# Substitutions in a minibinder against seryl-tRNA synthetase

The target was seryl-tRNA synthetase.

Target sequence: MTNTHFSSQKAFILSGFLASIAFFSAPLNAAAADLALANVPHASDIQPEIAKKVAPDKELRSNLTDAETQLKETENALSQVISDHKKGQATADEVATHIQMLSDNISALDDKIKAIEAAPKSKAHTKWIKEGKAKKVIAVKDLNTAKQSQ

Starting binder sequence: MSVEEQLERIRRRFEEIKRLIEEILEIQRRNPGKPFSLRVQAIILELFDILNPLIQKLFRISRRSPVPREILRMASEIYKDIRALRERISQ

Structure prediction before any mutation:
């Protein structure tokens, strides 16, 4: 079904979304004529949520590592935008938005940790959870520091 | 691919996303107090998922190469708008 190819088609899906929005921006009635998604046979396919499906360990690890990397990159960007703001080169609103980005990245990391906690217990999973929680603690400290300096 | 080419691709994707956000905001303005349709909600969530990797790529580039302030400000504005729309869905 179309949604099963989500990650591999994100750039293509953006182009499809632009076409859909063009229908929305014409008459509102034309929004109903938008494509119910171009290749959607299976509208059969508001698929039931697969409850408590456990992802393979490779995917669990990759999702955790990606969230950790994204968190670190956002921490670095927040430090830079705070510096830029002090120099008059970035606005207070840009700083506030980066604080929101960091908060959202912390929540995303927490979700990945919870996914590993929901999987069958293993020595590797225990190590990954400990690693992720340690990085979360650092990020929460960075978030609180940034909030107090603004 | 050169840094300049990467930045131009990111700018174009931000412009596409910004146009989508503007249309969603117009829907909201024309229908005050009404919840977004399920289809518009799905579009908002998809935009958020597409935006995050673009912003992260922009951040990686900006650590090592000059990035025009306009692109950085555009990214911040887009993120703020999409996040506000996402919060609206959860209410």
């Amino acid at each position: 079904m179309t949604n099963t190819h989500f990650s591999s088609q994100k750039a293509f899906i953006l182009s499809g979304f632009l076409a859909s929005i063009a229908f929305f921006s014409a008459p509102l009635n034309a929004a109903a004529a938008d494509l119910a998604l171009a290749n959607v046979p299976h509208a059969s396919d508001i698929q039931p949520e697969i409850a408590k499906k456990v992802a393979p360990d490779k995917e669990l690890r990759s999702n955790l590592t990606d969230a950790e990397t994204q968190l670190k990159e956002t921490e670095n960007a927040l430090s830079q935008v705070i510096s830029d703001h002090k120099k008059g080169q970035a606005t207070a609103d840009e700083v506030a938005t980066h604080i929101q980005m960091l908060s959202d990245n912390i929540s995303a990391l927490d979700d990945k940790i919870k996914a590993i906690e929901a999987a069958p217990k293993s020595k590797a999973h225990t190590k990954w959870i400990k690693e992720g929680k340690a990085k979360k603690v650092i990020a929460v400290k960075d978030l609180n520091t940034a909030k107090q300096s603004q | 691919m050169s840094v300049e080419e990467q930045l131009e691709r990111i700018r174009r994707r931000f412009e596409e996303i910004k146009r989508l956000i503007e249309e969603i905001l117009e829907i909201q303005r024309r229908n005050p107090g009404k919840p977004f349709s399920l289809r518009v909600q799905a579009i908002i969530l998809e935009l958020f998922d597409i935006l995050n990797p673009l912003i992260q790529k922009l951040f990686r580039i900006s650590r090592r190469s000059p990035v025009p302030r306009e692109i950085l400000r555009m990214a911040s504005e887009i993120y703020k708008d999409i996040r506000a729309l996402r919060e609206r869905i959860s209410q």

All structures and binding effects described here were computed, and none were measured.

## Trial 1

The substitution p.Asp49Ile replaced a helix 2 aspartate that had no stable target contact. The variant was predicted to bind far worse than the parent, meaning the best design so far, here the starting binder. It could not be placed reliably on the target. Trading a charge for a hydrophobic branch may have disturbed the helix surface, but no lost contact explained the result.

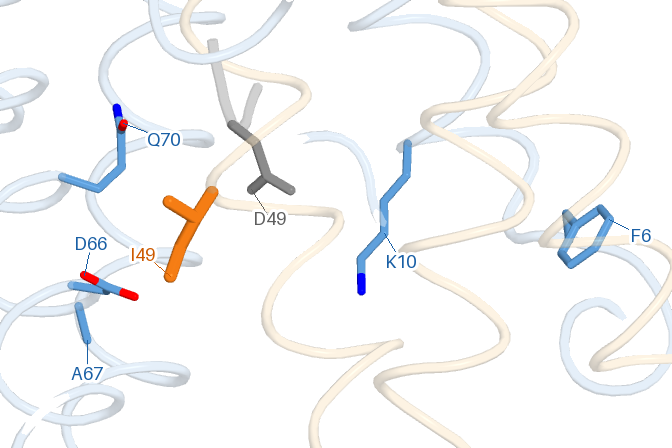
The p.Asp49Ile site, with the old side chain gray, the new one orange, and target residues including Lys10, Asp66 and Gln70 blue. These views use one predicted model apiece and draw its polar contacts as dashes; the discussion ignores those that don't recur across predictions.

## Trial 2

In helix 1, p.Leu20Ile reshaped a side chain that rested against target Phe17 and Ile21. Predicted binding stayed about where it was, and the parent was kept. The binder shifted, and Ile20 only grazed target Ile21, suggesting that the original hydrophobic contact was dispensable.

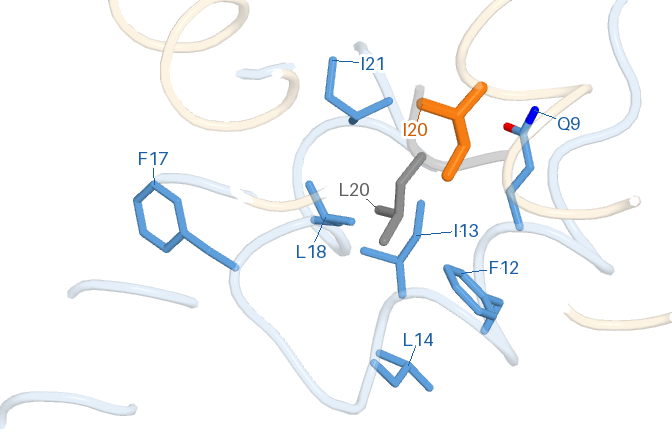
The p.Leu20Ile site with target residues including Phe17 and Ile21.

## Trial 3

Binder Pro53, changed by p.Pro53Gln, sat in helix 2 without a lasting target contact. According to the structural model, the substitution increased binding, and this variant became the parent. Gln53 made no lasting contact either, while the binder moved and its Phe59 lost contact with target His98. Proline lacks the backbone amide hydrogen used in helical hydrogen bonding, so the gain plausibly came from a more regular helix.

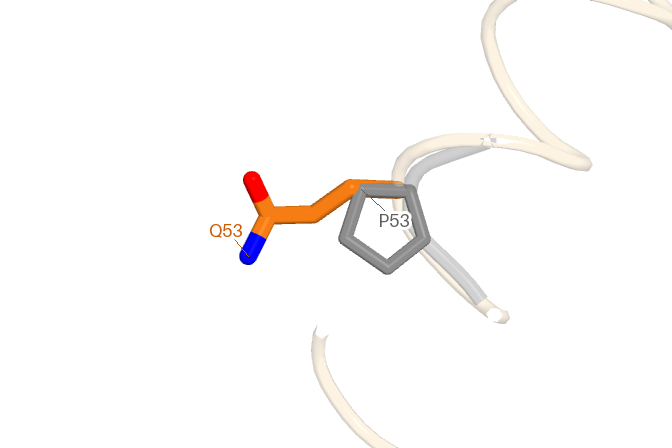
The p.Pro53Gln site, with no target residue near enough to draw.

## Trial 4

In helix 3, p.Ser76Ala removed the hydroxyl from a serine lying against target Thr97. The model reported severely impaired binding, so serine stayed. Ala76 still touched Thr97, though the pose changed. The hydroxyl may have suited this polar neighborhood, but the contacts did not account for so large a loss.

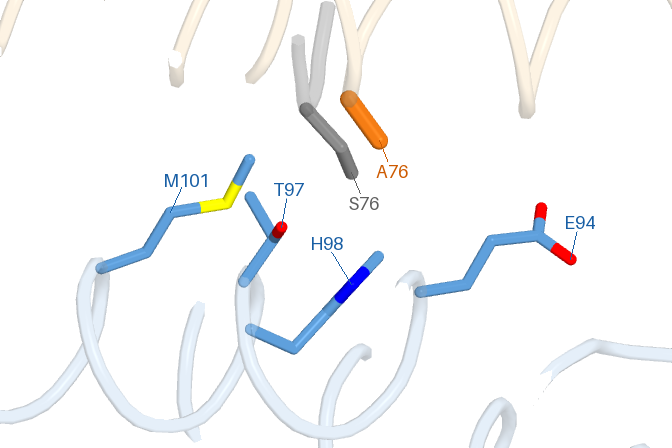
The p.Ser76Ala site with target Glu94, Thr97, His98 and Met101.

## Trial 5

The substitution p.Ile43Val shortened a helix 2 side chain that brushed target Leu35. The prediction was essentially no change from the parent, which was retained. In a shifted pose, Val43 met target Ala31 and Asp34, binder Ile27 reached target Asn39, and binder Leu54 reached target Phe24. The added packing apparently brought no net benefit.

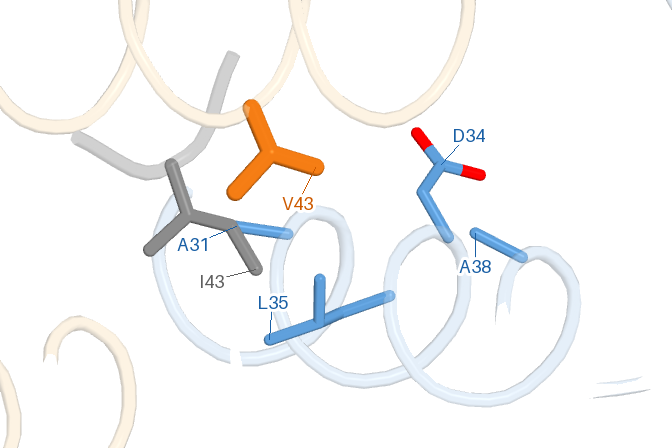
The p.Ile43Val site with target Ala31, Asp34, Leu35 and Ala38.

## Trial 6

With p.Ala42Glu, a negative charge replaced a helix 2 alanine that had no consistent target partner. Computed binding strength seemed level with the parent, and alanine was kept. The binder moved, but Glu42 found no partner either, probably leaving its carboxylate in water.

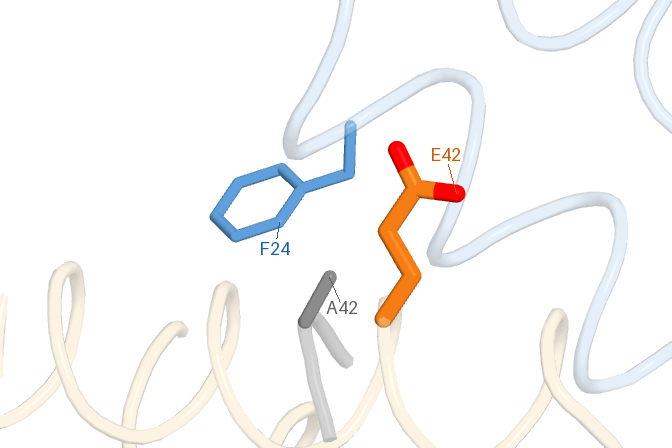
The p.Ala42Glu site with target Phe24.

## Trial 7

The substitution p.Phe59Met removed a helix 2 ring nestled against target Glu73, Thr74, Ala77 and Met101. This variant was predicted to bind much worse and was dropped. No dependable pose emerged. Methionine is also hydrophobic, but its slim, flexible chain probably could not cover this patch as a broad, rigid ring did.

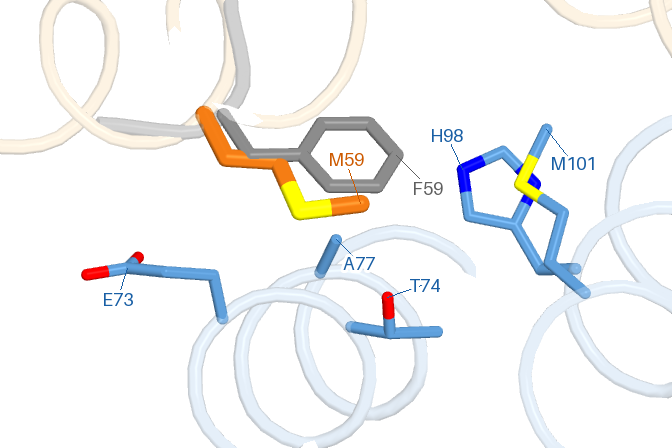
The p.Phe59Met variant overlaid on the parent's pose, with target Glu73, Thr74, Ala77, His98 and Met101.

## Trial 8

In helix 2, p.Gln56Lys put a positive charge where glutamine touched target Gln70 and Glu73. This left modelled binding much as it was, and the parent stood. In the altered pose, Lys56 kept only the Gln70 contact. It formed no salt bridge with Glu73, which may be why the complementary charge earned nothing.

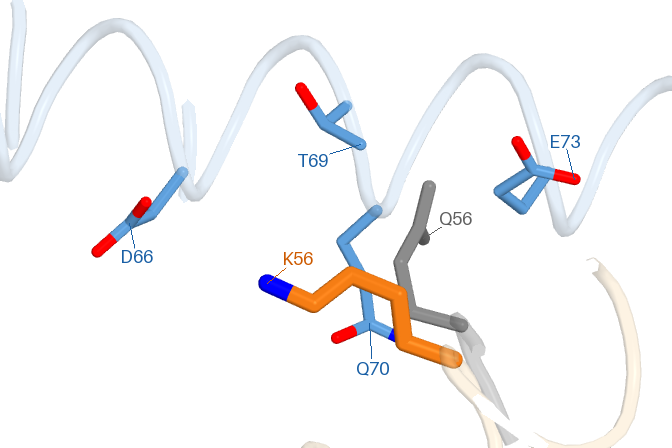
The p.Gln56Lys site with target Asp66, Thr69, Gln70 and Glu73.

## Trial 9

The substitution p.Glu16Asp shortened an acidic helix 1 residue that lacked a steady target contact. According to the model, binding was largely unaffected, so glutamate remained. Asp16 lay against target Leu28 after the binder shifted, but a small charged group presumably gained little from a hydrophobic neighbor.

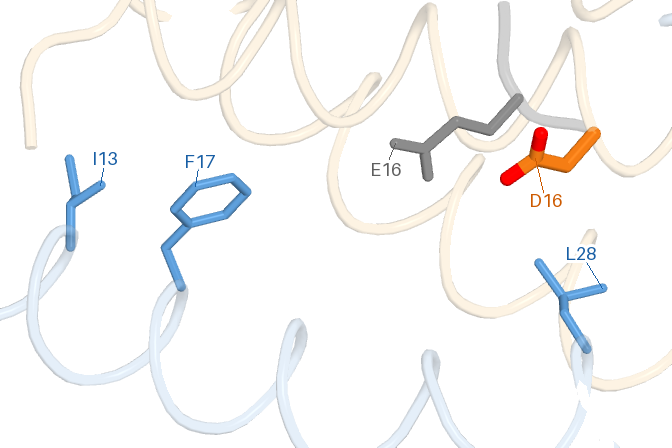
The p.Glu16Asp site with target Ile13, Phe17 and Leu28.

## Trial 10

In helix 3, p.Arg69Tyr replaced an arginine that formed salt bridges with target Asp84 and Glu94, hydrogen-bonded to the backbone of target Gln89 and leaned on target Ala90. The model returned greatly impaired binding, and arginine was retained. The variant had no trustworthy placement. Neutral tyrosine probably could not replace a guanidinium group that served both acids and the backbone at once.

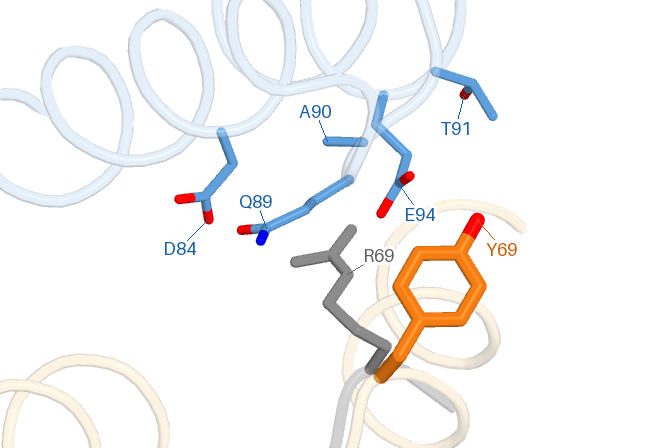
The p.Arg69Tyr variant overlaid on the parent's pose, with target residues including Asp84, Gln89, Ala90 and Glu94.

## Trial 11

Also in helix 3, p.Lys80Leu removed a lysine that lay against target Asp93 and formed a salt bridge with it. The prediction was a large regression from the parent, so lysine stayed. The binder moved, with Leu80 touching target Thr97 and binder Phe59 regaining target His98. That packing apparently could not repay the lost charge pair.

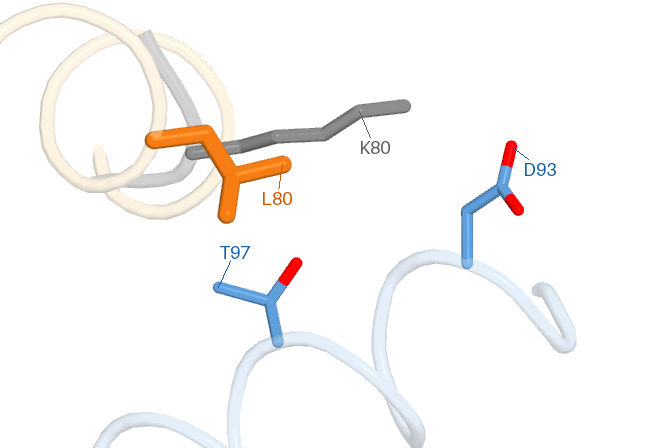
The p.Lys80Leu site with target Asp93 and Thr97.

## Trial 12

The substitution p.Phe48Val removed a helix 2 ring that only skimmed target Asp104. Predicted binding strength was about level with the parent, which was kept. The pose changed, and Val48 had no persistent contact. Unlike binder Phe59, this aromatic residue seemed peripheral to the interface.

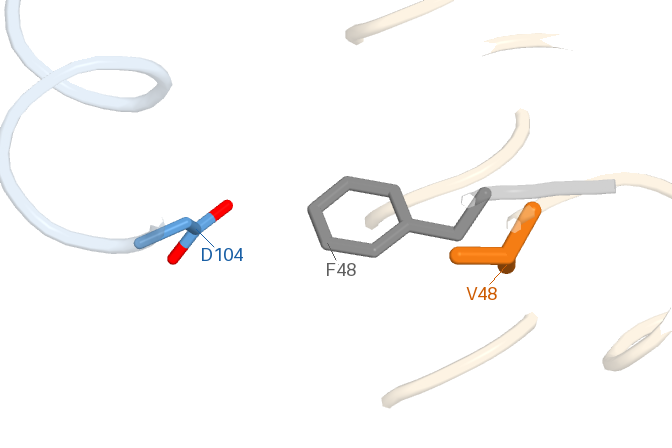
The p.Phe48Val site with target Asp104.

## Trial 13

In helix 1, p.Ile17Val trimmed a residue with no regular target contact. The variant was expected to bind about the same and was not carried forward. Val17 also stayed clear of the target despite a shift in pose, so the missing carbon probably mattered little.

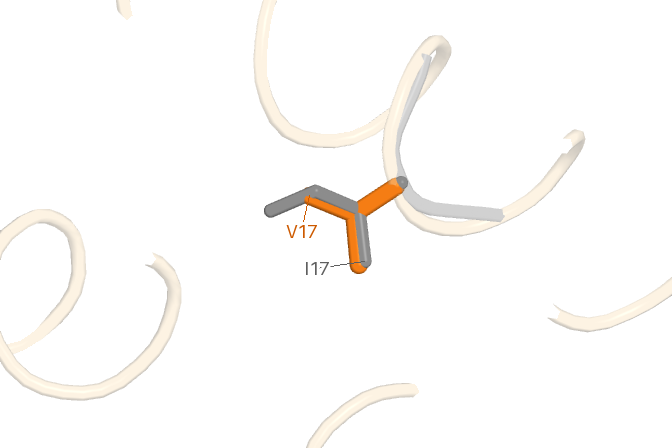
The p.Ile17Val site with the parent overlaid on the new pose and no target residue near enough to draw.

## Trial 14

The substitution p.Gln56His placed an imidazole ring in helix 2, where glutamine rested on target Gln70 and Glu73. It strengthened predicted binding, and the variant, still carrying Gln53, became the parent. In an adjusted pose, His56 kept the Gln70 packing and hydrogen-bonded to Glu73. That bond, which neither glutamine nor lysine had made, was the likely source of the gain.

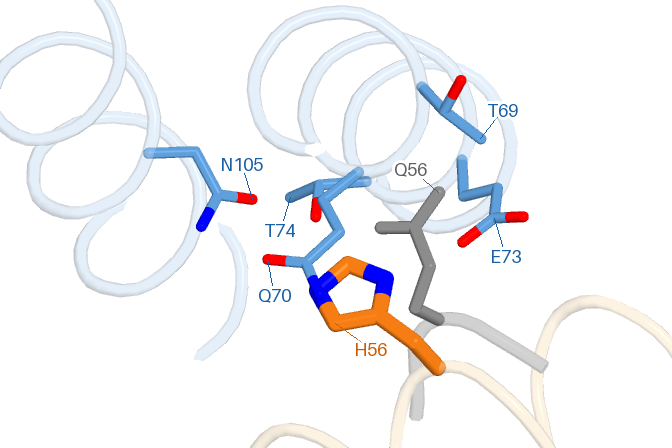
The p.Gln56His site with target residues including Gln70, Glu73 and Thr74.

## Trial 15

With p.Ile43Leu, the branch point moved in a helix 2 side chain that now lay against target Asp34 and Leu35. The structural model showed binding essentially unaffected, and isoleucine stayed. The binder shifted, and Leu43 met target Phe17 instead. As with valine, the partners changed at no evident cost, suggesting that this position had no exact fit to preserve.

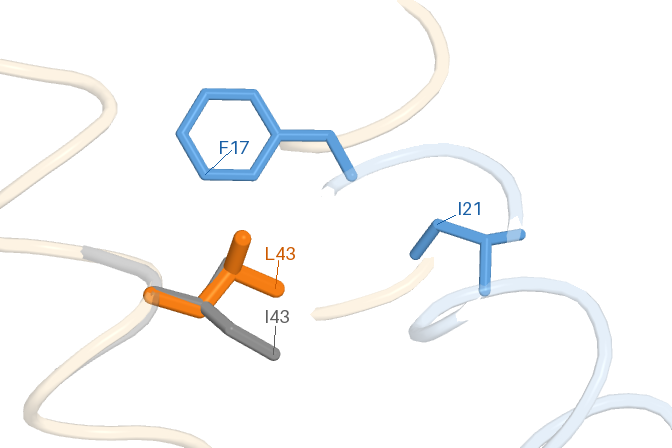
The p.Ile43Leu site with the parent overlaid on the new pose, beside target Phe17 and Ile21.

## Trial 16

In helix 1, p.Arg13Lys kept the charge of a residue that touched target Leu28. The model reported roughly unaltered binding, and the parent was retained. The pose moved and Lys13 held no stable contact, so the arginine's packing had probably contributed little.

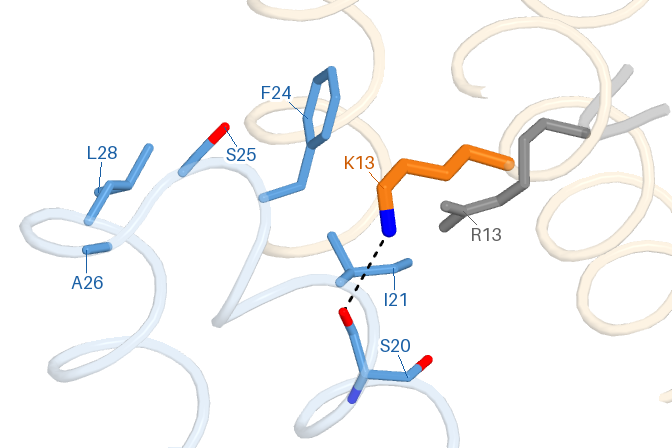
The p.Arg13Lys site with target residues including Phe24, Ser25 and Leu28.

## Trial 17

The substitution p.Lys57Ala removed a charged helix 2 side chain with no sustained target contact. Computed binding fell far below that of the parent, so lysine was kept. The variant could not be positioned with confidence. The contacts offered no explanation, although an effect on the binder's own structure or charge balance was possible.

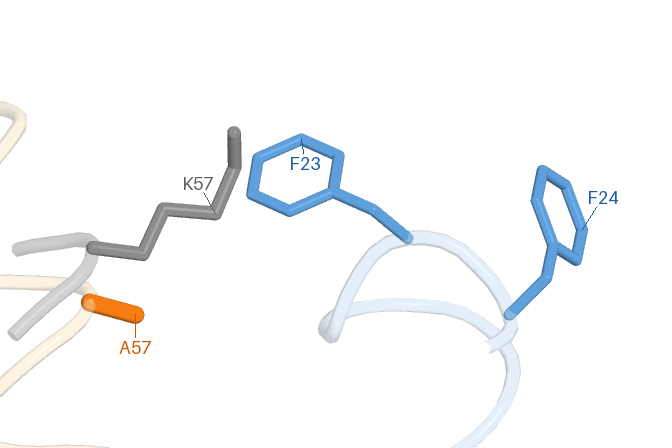
The p.Lys57Ala site with target Phe23 and Phe24.

## The final design and what the predictions favored

The best design, from trial 14, carried p.Pro53Gln + p.Gln56His. It was predicted to bind far better than the starting binder, and its interface was modelled with confidence.

Final binder sequence: MSVEEQLERIRRRFEEIKRLIEEILEIQRRNPGKPFSLRVQAIILELFDILNQLIHKLFRISRRSPVPREILRMASEIYKDIRALRERISQ

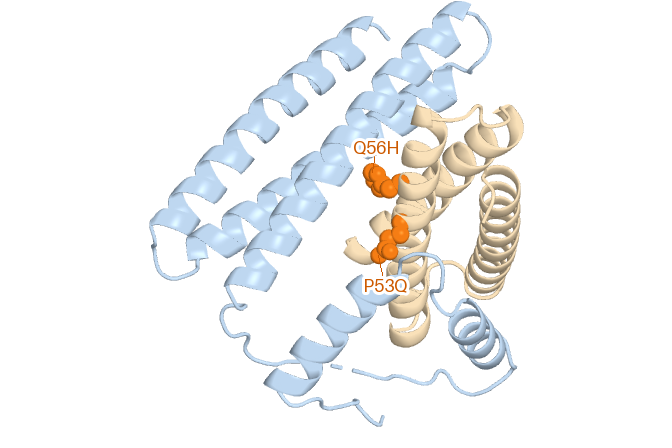
The whole final complex, with the target pale blue, the binder pale orange, and binder Gln53 and His56 as orange spheres.

In binder helix 2, the predictions favored an aromatic ring at position 59, set against target Glu73, Thr74, Ala77 and Met101. They also favored histidine at 56 for a hydrogen bond to target Glu73, and glutamine over proline at 53. In helix 3, they favored positive side chains facing the target's acids: Arg69 for Asp84 and Glu94, and Lys80 for Asp93.

Other contacts went untested. Binder Arg39, Arg60 and Arg83 formed salt bridges with target Asp45, Glu73 and Asp104, respectively. Binder Tyr79 lay on target Thr97 and Met101 and hydrogen-bonded to Asp104.

Binder positions 13, 16, 17, 20, 42, 43 and 48 tolerated the substitutions tried but gained nothing from them. The predictions argued against replacing the Phe59 ring with a flexible chain or removing the charge at 69 or 80. They also favored keeping binder Asp49, Lys57 and Ser76, polar residues whose nonpolar replacements cost far more than their contacts suggested.